# Fitting an antibody to the charged helical face of a PadR regulator

How does an antibody grip a helix covered in charged side chains? This site, on a PadR family transcriptional regulator from Erysipelotrichaceae, runs from a cluster of acids to a pair of lysines, with tyrosines and small residues among them. Water already solvates charges well, so a binder must repay the cost of covering them.

Target sequence: MAITVSGSLMDLCVLSLAAREDLYGYKLTQQMKELFDISESSLYPVLRRLTKAGLLKTYDLPHDGRMRRYYALTDSGFDALSEYREEWESFAKKINYLVEMDVERVQRRLGQ

Starting antibody Fv: VH: QVQLVQSGAEVKKPGASVKVSCKASGYNIYYHRMNWVRQAPGQGLEWMGLISPFFDKINYAQKLQGRVTMTTDTSTSTAYMELRSLRSDDTAVYYCARMRGESPDDYWGQGTLVTVSS VL: DIQMTQSPSSLSASVGDRVTITCKASQNIITNLGWYQQKPGKAPKRLIYSADRLDSGVPSRFSGSGSGTEFTLTISNLQPEDFATYYCQQYFSTPYTFGQGTKLEIK

Structure prediction before any mutation:
């Protein structure tokens, strides 16, 4: 995709997924890949960073003889998600304003 | 319950500095931006700046740039605003406020009167 | 800096009246506007955010409207507790400037 998800927007997406349910790393990665063109190698550092920052916590559960690591949103994670959503709503309003400015004039010129 | 409790009133001479504290309870100040707003006697509200520890972001009103410093101490849950080189027109009530532009509810401190007189 | 101009600077009204306060921005601020109420000796209290959304516990007789550069605060069925000074504030870009205020007095 020409428009990609990275940095703070990646944090927003990951925290949003964790707010809906606790997810193990593979499942979280698959849900992100359903929406965006991202790699597992770009996502794992985000999970590690957010966990070290105390926004996610982990626990392990057995599954088919192996341990699965689940990521859960902490109380601090909910605080951070709230602040990220605030930033996103402000940002998206500005982007939409620019994209929609003079749309009729642009379309008339292109369509003739 | 979110509460913001500010330090007491101060009287200063021109050229001095003042540091107003704002102790937060009921939430973690690291994750939420703090605004500072002042109001001169009989006048309107003037935004001074904000600090967001989580985003590592500080913005000051241009007219105060160079004279104001905003900080937080997460371990004591306290925000600080320091205004230097005080002038008589800095006489005002100073407020800390947790303002949220795209979410409901704001929270304000009770205000700190700073009087600058020669 | 974005200038916020309120009108009127003051008005008198009676309990039960409908009043309207206008706020004009010197440039497009989309809907990044809040309305604040302040009573003497007290900190301001936000009533409206995002131009038209009520804060928690704010009575439905308060409403906001507008986008771009012109915004209004309407108070229907004015109550004794509504006599105060009202400010708009833009939060589109720093500094997040306030309007000059509108004092609403009892007639």
């Amino acid at each position: 995709m020409a428009i990609t998800v990275s940095g703070s927007l990646m944090d927003l997406c990951v925290l949003s997924l964790a707010a809906r349910e606790d997810l193990y790393g593979y499942k979280l990665t698959q849900q992100m890949k359903e929406l965006f063109d991202i790699s597992e190698s770009s996502l794992y550092p985000v999970l590690r960073r957010l966990t070290k920052a105390g926004l996610l916590k982990t626990y392990d559960l057995p599954h088919d003889g192996r341990m699965r690591r689940y990521y859960a949103l902490t109380d601090s994670g909910f605080d951070a998600l709230s602040e990220y959503r605030e930033e996103w709503e402000s940002f998206a309003k500005k982007i939409n304003y620019l994209v929609e400015m003079d749309v009729e004039r642009v379309q008339r010129r292109l369509g003739q | 319950q979110v509460q913001l409790v500010q330090s007491g009133a101060e009287v200063k001479k021109p050229g001095a500095s003042v540091k107003v504290s704002c102790k937060a309870s009921g939430y973690n100040i690291y994750y939420h931006r703090m605004n500072w707003v002042r109001q001169a006697p009989g006048q309107g509200l003037e935004w001074m700046g904000l600090i967001s520890p989580f985003f590592d972001k500080i913005n000051y009103a241009q007219k105060l740039q160079g004279r104001v410093t905003m900080t937080t101490d997460t371990s004591t849950s306290t925000a600080y605003m320091e205004l230097r080189s005080l002038r008589s027109d800095d006489t005002a009530v100073y407020y800390c406020a947790r303002m949220r532009g795209e979410s409901p509810d704001d929270y304000w401190g009770q205000g700190t009167l700073v009087t600058v007189s020669s | 800096d974005i200038q916020m101009t309120q009108s009127p600077s003051s008005l008198s009204a009676s309990v039960g009246d409908r009043v309207t306060i206008t706020c004009k921005a010197s440039q497009n601020i989309i809907t990044n506007l809040g309305w604040y109420q302040q009573k003497p000796g007290k900190a301001p209290k936000r009533l409206i955010y995002s131009a038209d959304r009520l804060d928690s516990g704010v009575p439905s007789r308060f409403s906001g409207s507008g986008s771009g550069t012109e915004f209004t605060l309407t108070i229907s069925n004015l109550q004794p507790e509504d006599f105060a000074t009202y400010y708009c504030q833009q939060y589109f870009s720093t500094p997040y400037t306030f309007g000059q205020g509108t004092k609403l007095e009892i007639k």

Every structure and outcome here is a model's prediction, and none comes from an experiment. Numbering is sequential along each chain. Antibody residues are marked VH or VL, and unmarked residues belong to the target. Each mutant is compared with the reference, the best design so far.

## VH S103R

What happens when arginine replaces a CDR-H3 serine beside the target's acids?

Result: Predicted affinity is about unchanged, and the reference stays. The serine hydrogen-bonds to E86. Arginine trades that bonding for a salt bridge with E89, but sits near the positive R85, while VH R100 and VH E102 lose hydrogen bonds. Gains and losses appear to cancel.

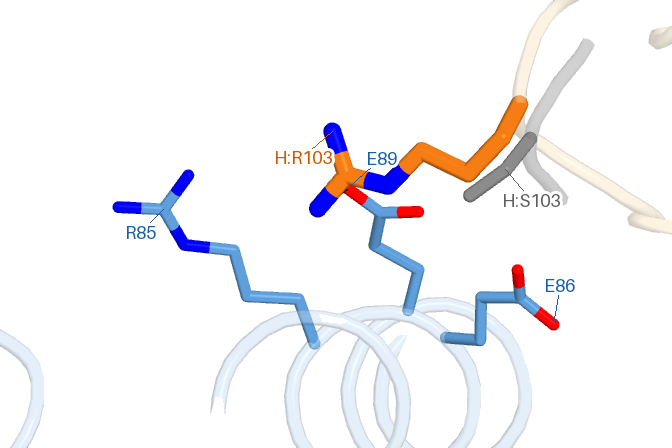
VH S103R near target R85, E86 and E89, with the old side chain gray, the new one orange and target residues blue. In every panel, a dashed line is a polar contact in that particular model; the discussion ignores those that don't recur across predictions.

## VH R100Y + VL T31Y

Can tyrosines stand in for two polar contacts?

Result: The mutant is far less likely to bind, by the model, and is dropped. In the reference, VH R100 hydrogen-bonds to S82 and VL T31 to K93. The mutant cannot be placed reliably, so crowding by either ring is only a guess.

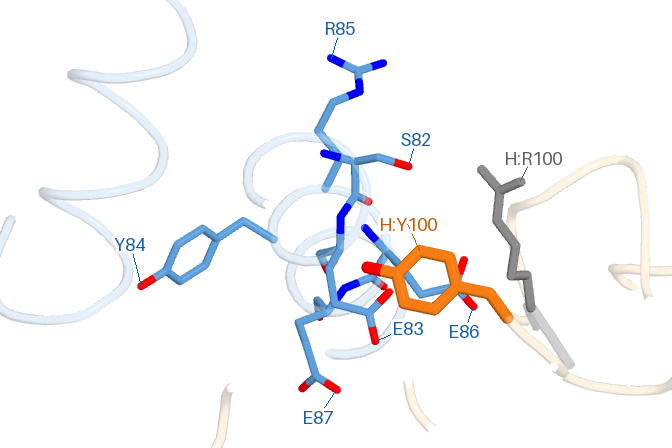
VH R100Y overlaid on the reference pose, beside target S82 through E87.

## VH R100G + VL T31I + VL S50G

What about glycine and isoleucine at those positions, with another glycine in CDR-L2?

Result: Predicted affinity falls sharply, so the reference stands. The edits remove the side-chain groups that bond to S82 and K93, plus a serine that grazes K93. Lost bonds or looser loops could be responsible, but no dependable pose emerges to show which.

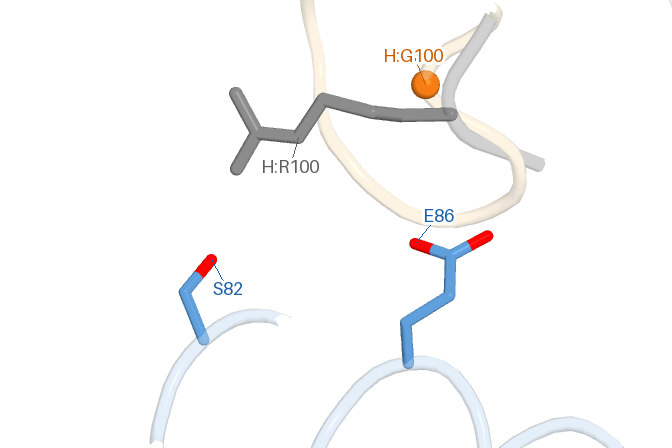
VH R100G overlaid on the reference pose, beside target S82 and E86.

## VH R33Y + VH E102F

Can aromatic rings replace two charged side chains?

Result: This is a poorer predicted binder and is set aside. VH R33 forms salt bridges with E83 and E87, and VH E102 with K93. Neutral rings can supply none of these, a plausible cost, though the mutant's placement is uncertain.

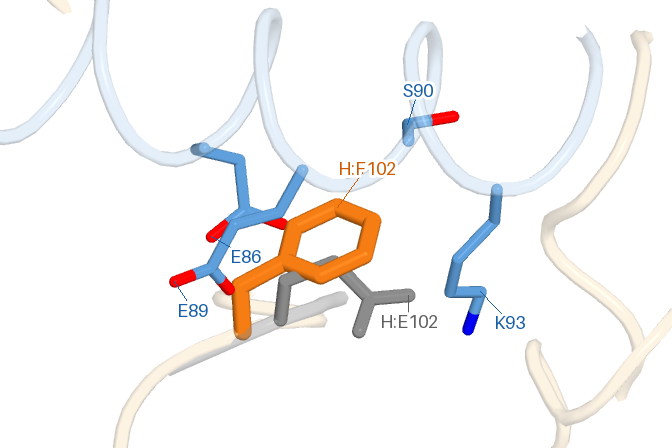
VH E102F overlaid on the reference pose, beside target E86, E89, S90 and K93.

## VH S52N + VL N32D

How does an acid facing K93 fare alongside a larger CDR-H2 residue?

Result: The pair is expected to hurt greatly and is not kept. VL N32 hydrogen-bonds to K93, which should also suit aspartate, and VH S52 has no stable target contact. Those contacts do not explain the drop, and the mutant has no trustworthy pose.

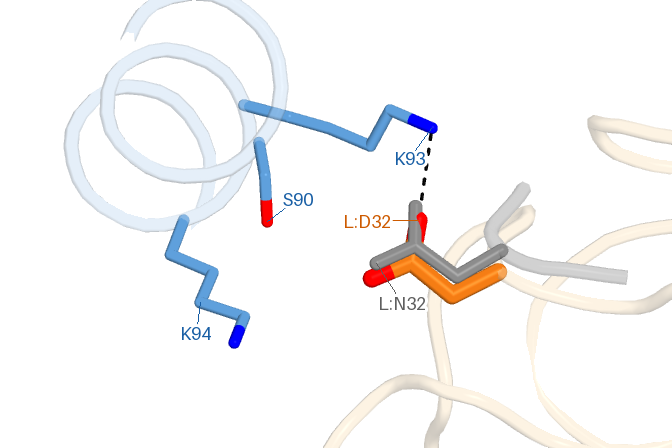
VL N32D near target S90, K93 and K94.

## VH F54L + VH S103N

What follows from shrinking a CDR-H2 ring and enlarging the CDR-H3 serine?

Result: Predicted affinity falls, and the reference holds. VH F54 rests against A80 and Y84, whereas leucine touches A80 and E83. VH N103 bonds to S82 in place of the serine's partner, E86. Either shift could carry the cost.

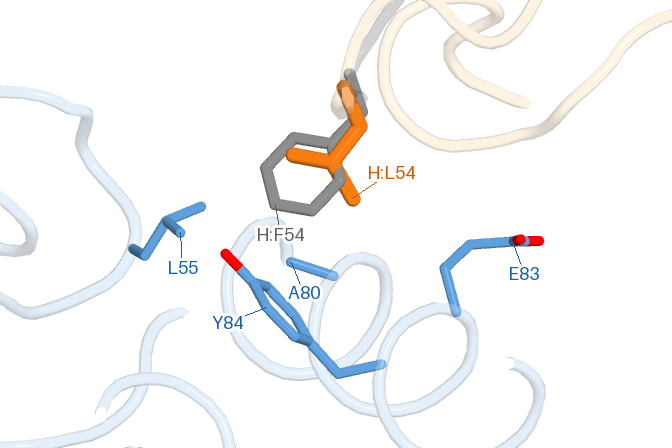
VH F54L near target L55, A80, E83 and Y84.

## VH S103I + VL S50T

Is there room for branched side chains in place of two serines?

Result: The model makes this mutant much less likely to bind, and it is discarded. Isoleucine lacks the hydroxyl that VH S103 offers E86, and threonine adds bulk near K93. With no convincing pose, the cause remains open.

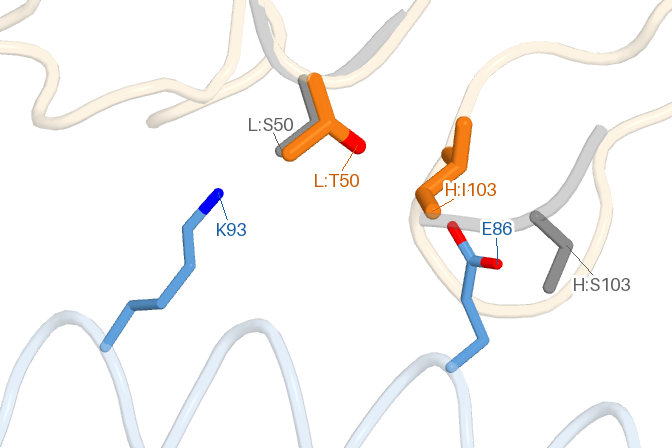
VH S103I and VL S50T overlaid on the reference pose, beside target E86 and K93.

## VH E102Y + VL N32D

What if the acid facing K93 moves from VH to VL?

Result: Predicted affinity rises, and this mutant becomes the reference. VH E102 pairs with K93 but lies close to the like-charged E89. Tyrosine removes that conflict, keeps the backbone bond to E86 and lies across E86, E89, S90 and K93. VL D32 takes over the salt bridge, although VH S103 loses a bond to E86.

The edits look complementary, but neither is tested alone. The earlier drop with VL N32D may therefore reflect VH S52N, or two acids competing for one lysine.

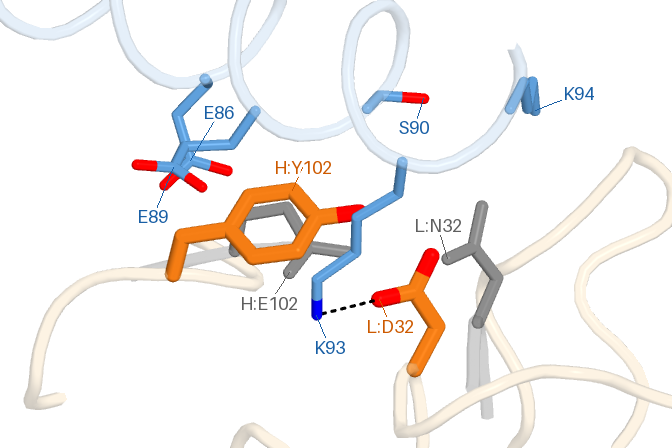
VH E102Y and VL N32D near target E86, E89, S90, K93 and K94.

## VH F55Q + VH K57D + VH Y102E

How does a more polar, more acidic VH fare?

Result: It is a far poorer predicted binder, and the reference stays. VH F55 covers E83, Y84 and E87, VH K57 pairs with E87, and VH Y102 lies over E89. Two added acids facing glutamates suggest repulsion, though the model finds no reliable arrangement.

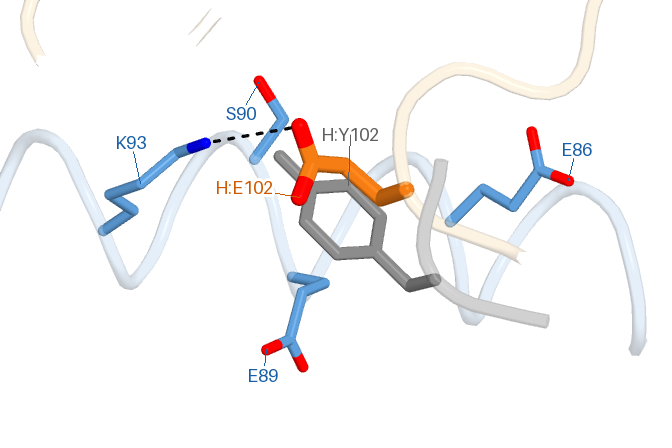
VH Y102E near target E86, E89, S90 and K93.

## VH F54L + VH G101R + VH Y102E

What if the glutamate returns with an arginine beside it and a leucine in CDR-H2?

Result: Predicted affinity holds about level, so nothing is adopted. VH E102 again meets both K93 and the like-charged E89. VH R101 adds salt bridges with E86 and E87, and VH R100 gains one with E86, while VH K57 loses its own. VH L54 keeps the ring's partners. The added positive charge may offset the returning acid.

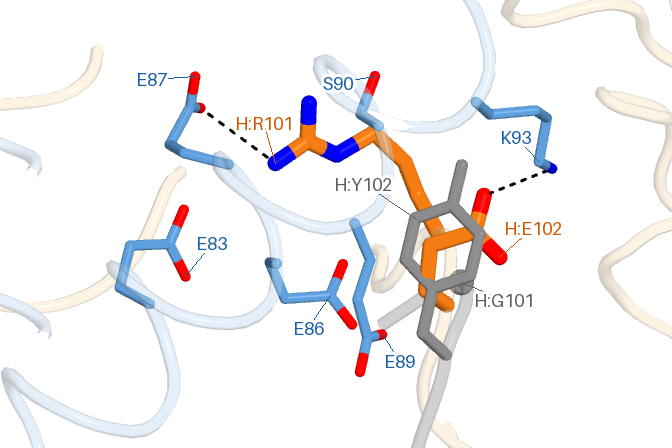
VH Y102E and VH G101R near target E83, E86, E87, E89, S90 and K93.

## VL F92W

What does a larger ring do in CDR-L3?

Result: The edit is expected to help and joins the reference. Phenylalanine touches K94. Tryptophan keeps the backbone bond to that lysine and spreads across K93, K94 and Y97, while VL I30 loses contact with K93 and Y97. The broad indole probably suits the lysines' hydrocarbon stems and the tyrosine ring. As a lone edit, it earns the credit.

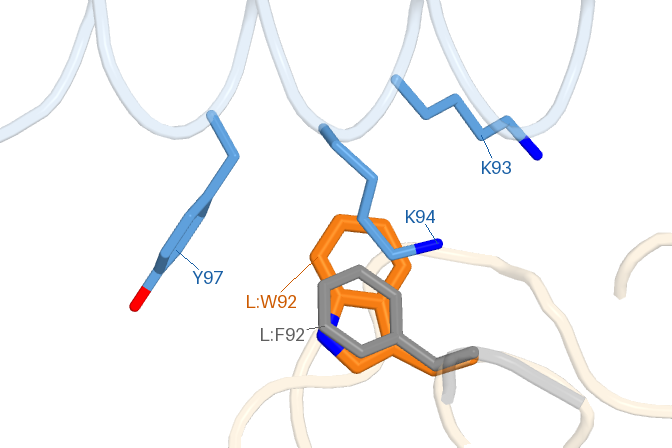
VL F92W near target K93, K94 and Y97.

## VH F54Y + VH F55L + VH R100F

Does it matter which rings and nonpolar groups cover the acidic stretch?

Result: The mutant is about as likely to bind, by the model, and the reference is retained. VH Y54 keeps A80 and E83 but loses Y84, and VH L55 keeps the phenylalanine's partners. VH F100 touches E86 without arginine's bond to S82. That bond seems dispensable here, so its loss alone is a doubtful explanation for the earlier drops.

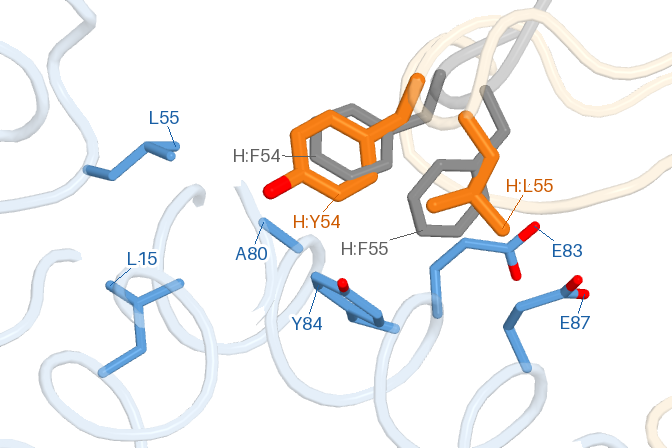
VH F54Y and VH F55L near target L15, L55, A80, E83, Y84 and E87.

## VH K57S + VH G101H

What happens when a lysine shrinks and a glycine grows?

Result: Predicted affinity hardly moves, and neither edit is kept. VH S57 gives up the salt bridge with E87, and VH H101 preserves glycine's backbone bond to E86. The bridge may matter little, or histidine may compensate.

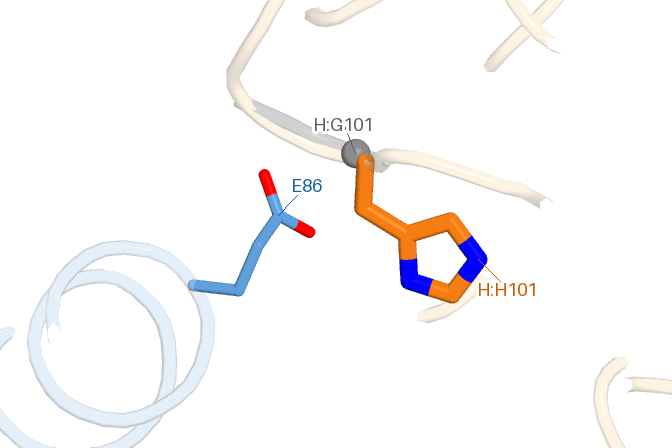
VH G101H near target E86.

## VH F54L + VL N28P

How do leucine in CDR-H2 and proline in CDR-L1 combine?

Result: This is a comparable predicted binder, leaving the reference in place. VH L54 retains A80, E83 and Y84. VL P28 only brushes Y97, as the asparagine does by now, and VL I30 regains contact with Y97. Similar contacts fit the similar outcome.

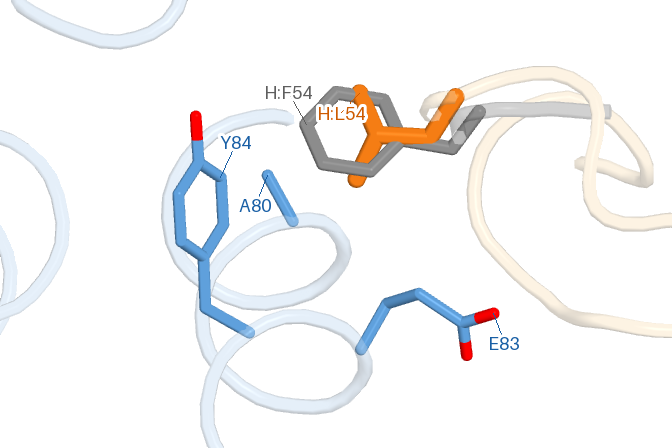
VH F54L near target A80, E83 and Y84.

## VH S52A + VH G101H + VL N28P

What if the histidine and proline come together with an alanine in CDR-H2?

Result: The model rates this mutant more likely to bind, and all three edits enter the reference. VH S52, which now hydrogen-bonds to E83, becomes an alanine that merely skims it. VH H101 keeps the backbone bond to E86, VL P28 stays marginal, and VL I30 again reaches Y97. These contacts do not explain the gain. Better-organized loops are one possibility, but no edit is isolated.

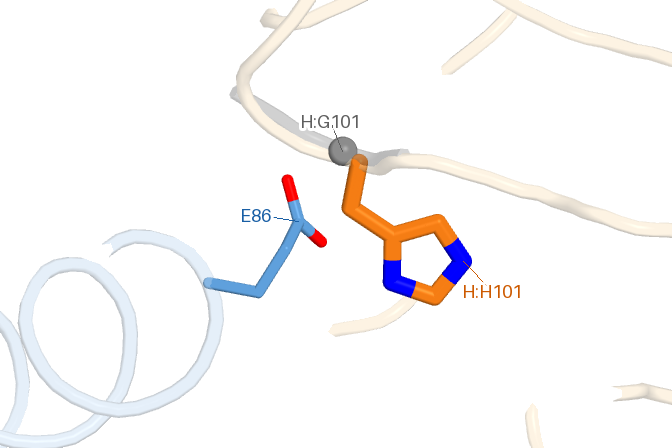
VH G101H beside target E86.

## VH F54V + VH Y102K + VL D32A

Can lysine replace the CDR-H3 tyrosine while two other side chains shrink?

Result: Predicted affinity falls steeply, and the mutant is dropped. Valine offers A80, E83 and Y84 less surface, and alanine cannot pair with K93. VH K102 might attract E89, but would also approach a K93 stripped of its acidic partner. These are inferences, as the pose is unresolved.

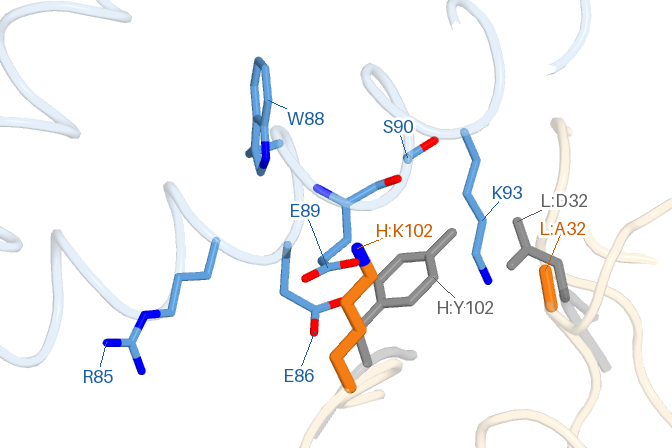
VH Y102K and VL D32A overlaid on the reference pose, beside target R85, E86, W88, E89, S90 and K93.

## VH Y31W + VH S103P

What do a larger CDR-H1 ring and a CDR-H3 proline bring?

Result: The combination is expected to hurt, so the reference stands. VH W31 meets the same target residues as tyrosine: L55, S76, D79 and A80. VH P103 touches S82, whereas the serine now only grazes E86. Despite added contacts around E86, VH Y102 loses S90 and K93, and VL T31 loses its bond to K93. Proline may reshape the loop, though tryptophan could contribute.

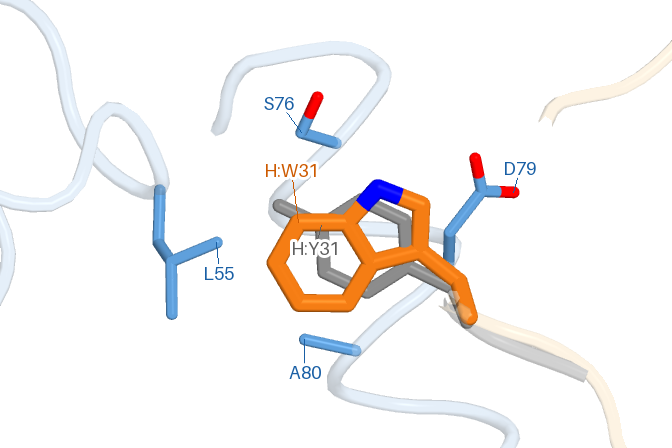
VH Y31W near target L55, S76, D79 and A80.

## The final design

The best design carries VH S52A + VH G101H + VH E102Y + VL N28P + VL N32D + VL F92W. It is a far better predicted binder than the start, with a confidently modelled interface.

Final sequence: VH: QVQLVQSGAEVKKPGASVKVSCKASGYNIYYHRMNWVRQAPGQGLEWMGLIAPFFDKINYAQKLQGRVTMTTDTSTSTAYMELRSLRSDDTAVYYCARMRHYSPDDYWGQGTLVTVSS VL: DIQMTQSPSSLSASVGDRVTITCKASQPIITDLGWYQQKPGKAPKRLIYSADRLDSGVPSRFSGSGSGTEFTLTISNLQPEDFATYYCQQYWSTPYTFGQGTKLEIK

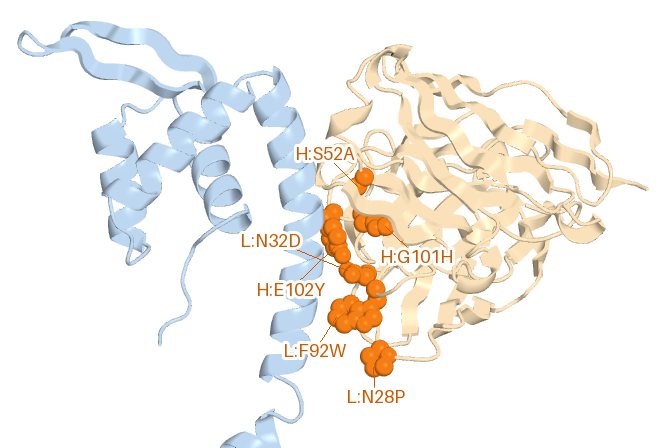
The final complex, with the target pale blue, the antibody pale orange and side chains that differ from the start as orange spheres.

## What this target wants

At the lysine end, the predictions favor broad rings and a well-placed acid. VL W92 covers K93, K94 and Y97, and has the clearest individual support. VH Y102, favored together with VL D32, spans E86 to K93, while the aspartate and VL T31 meet K93's charge.

Along the acidic stretch, they favor positive charge and nonpolar cover. VH R33 pairs with E83 and E87, VH Y31 and VH H32 meet D79, and VH F54 and VH F55 lie over the patch around Y84. The backbone at VH 101 and 102 bonds to E86. There is latitude, since some mutants hold level with leucine at VH 54 or 55, serine at VH 57 or phenylalanine at VH 100.

The predictions argue against adding uncompensated acids opposite the glutamates, removing the charged partners of E83 or K93, and putting isoleucine or proline at VH 103. Each warning rests on combined edits, so none establishes the cost of a single substitution.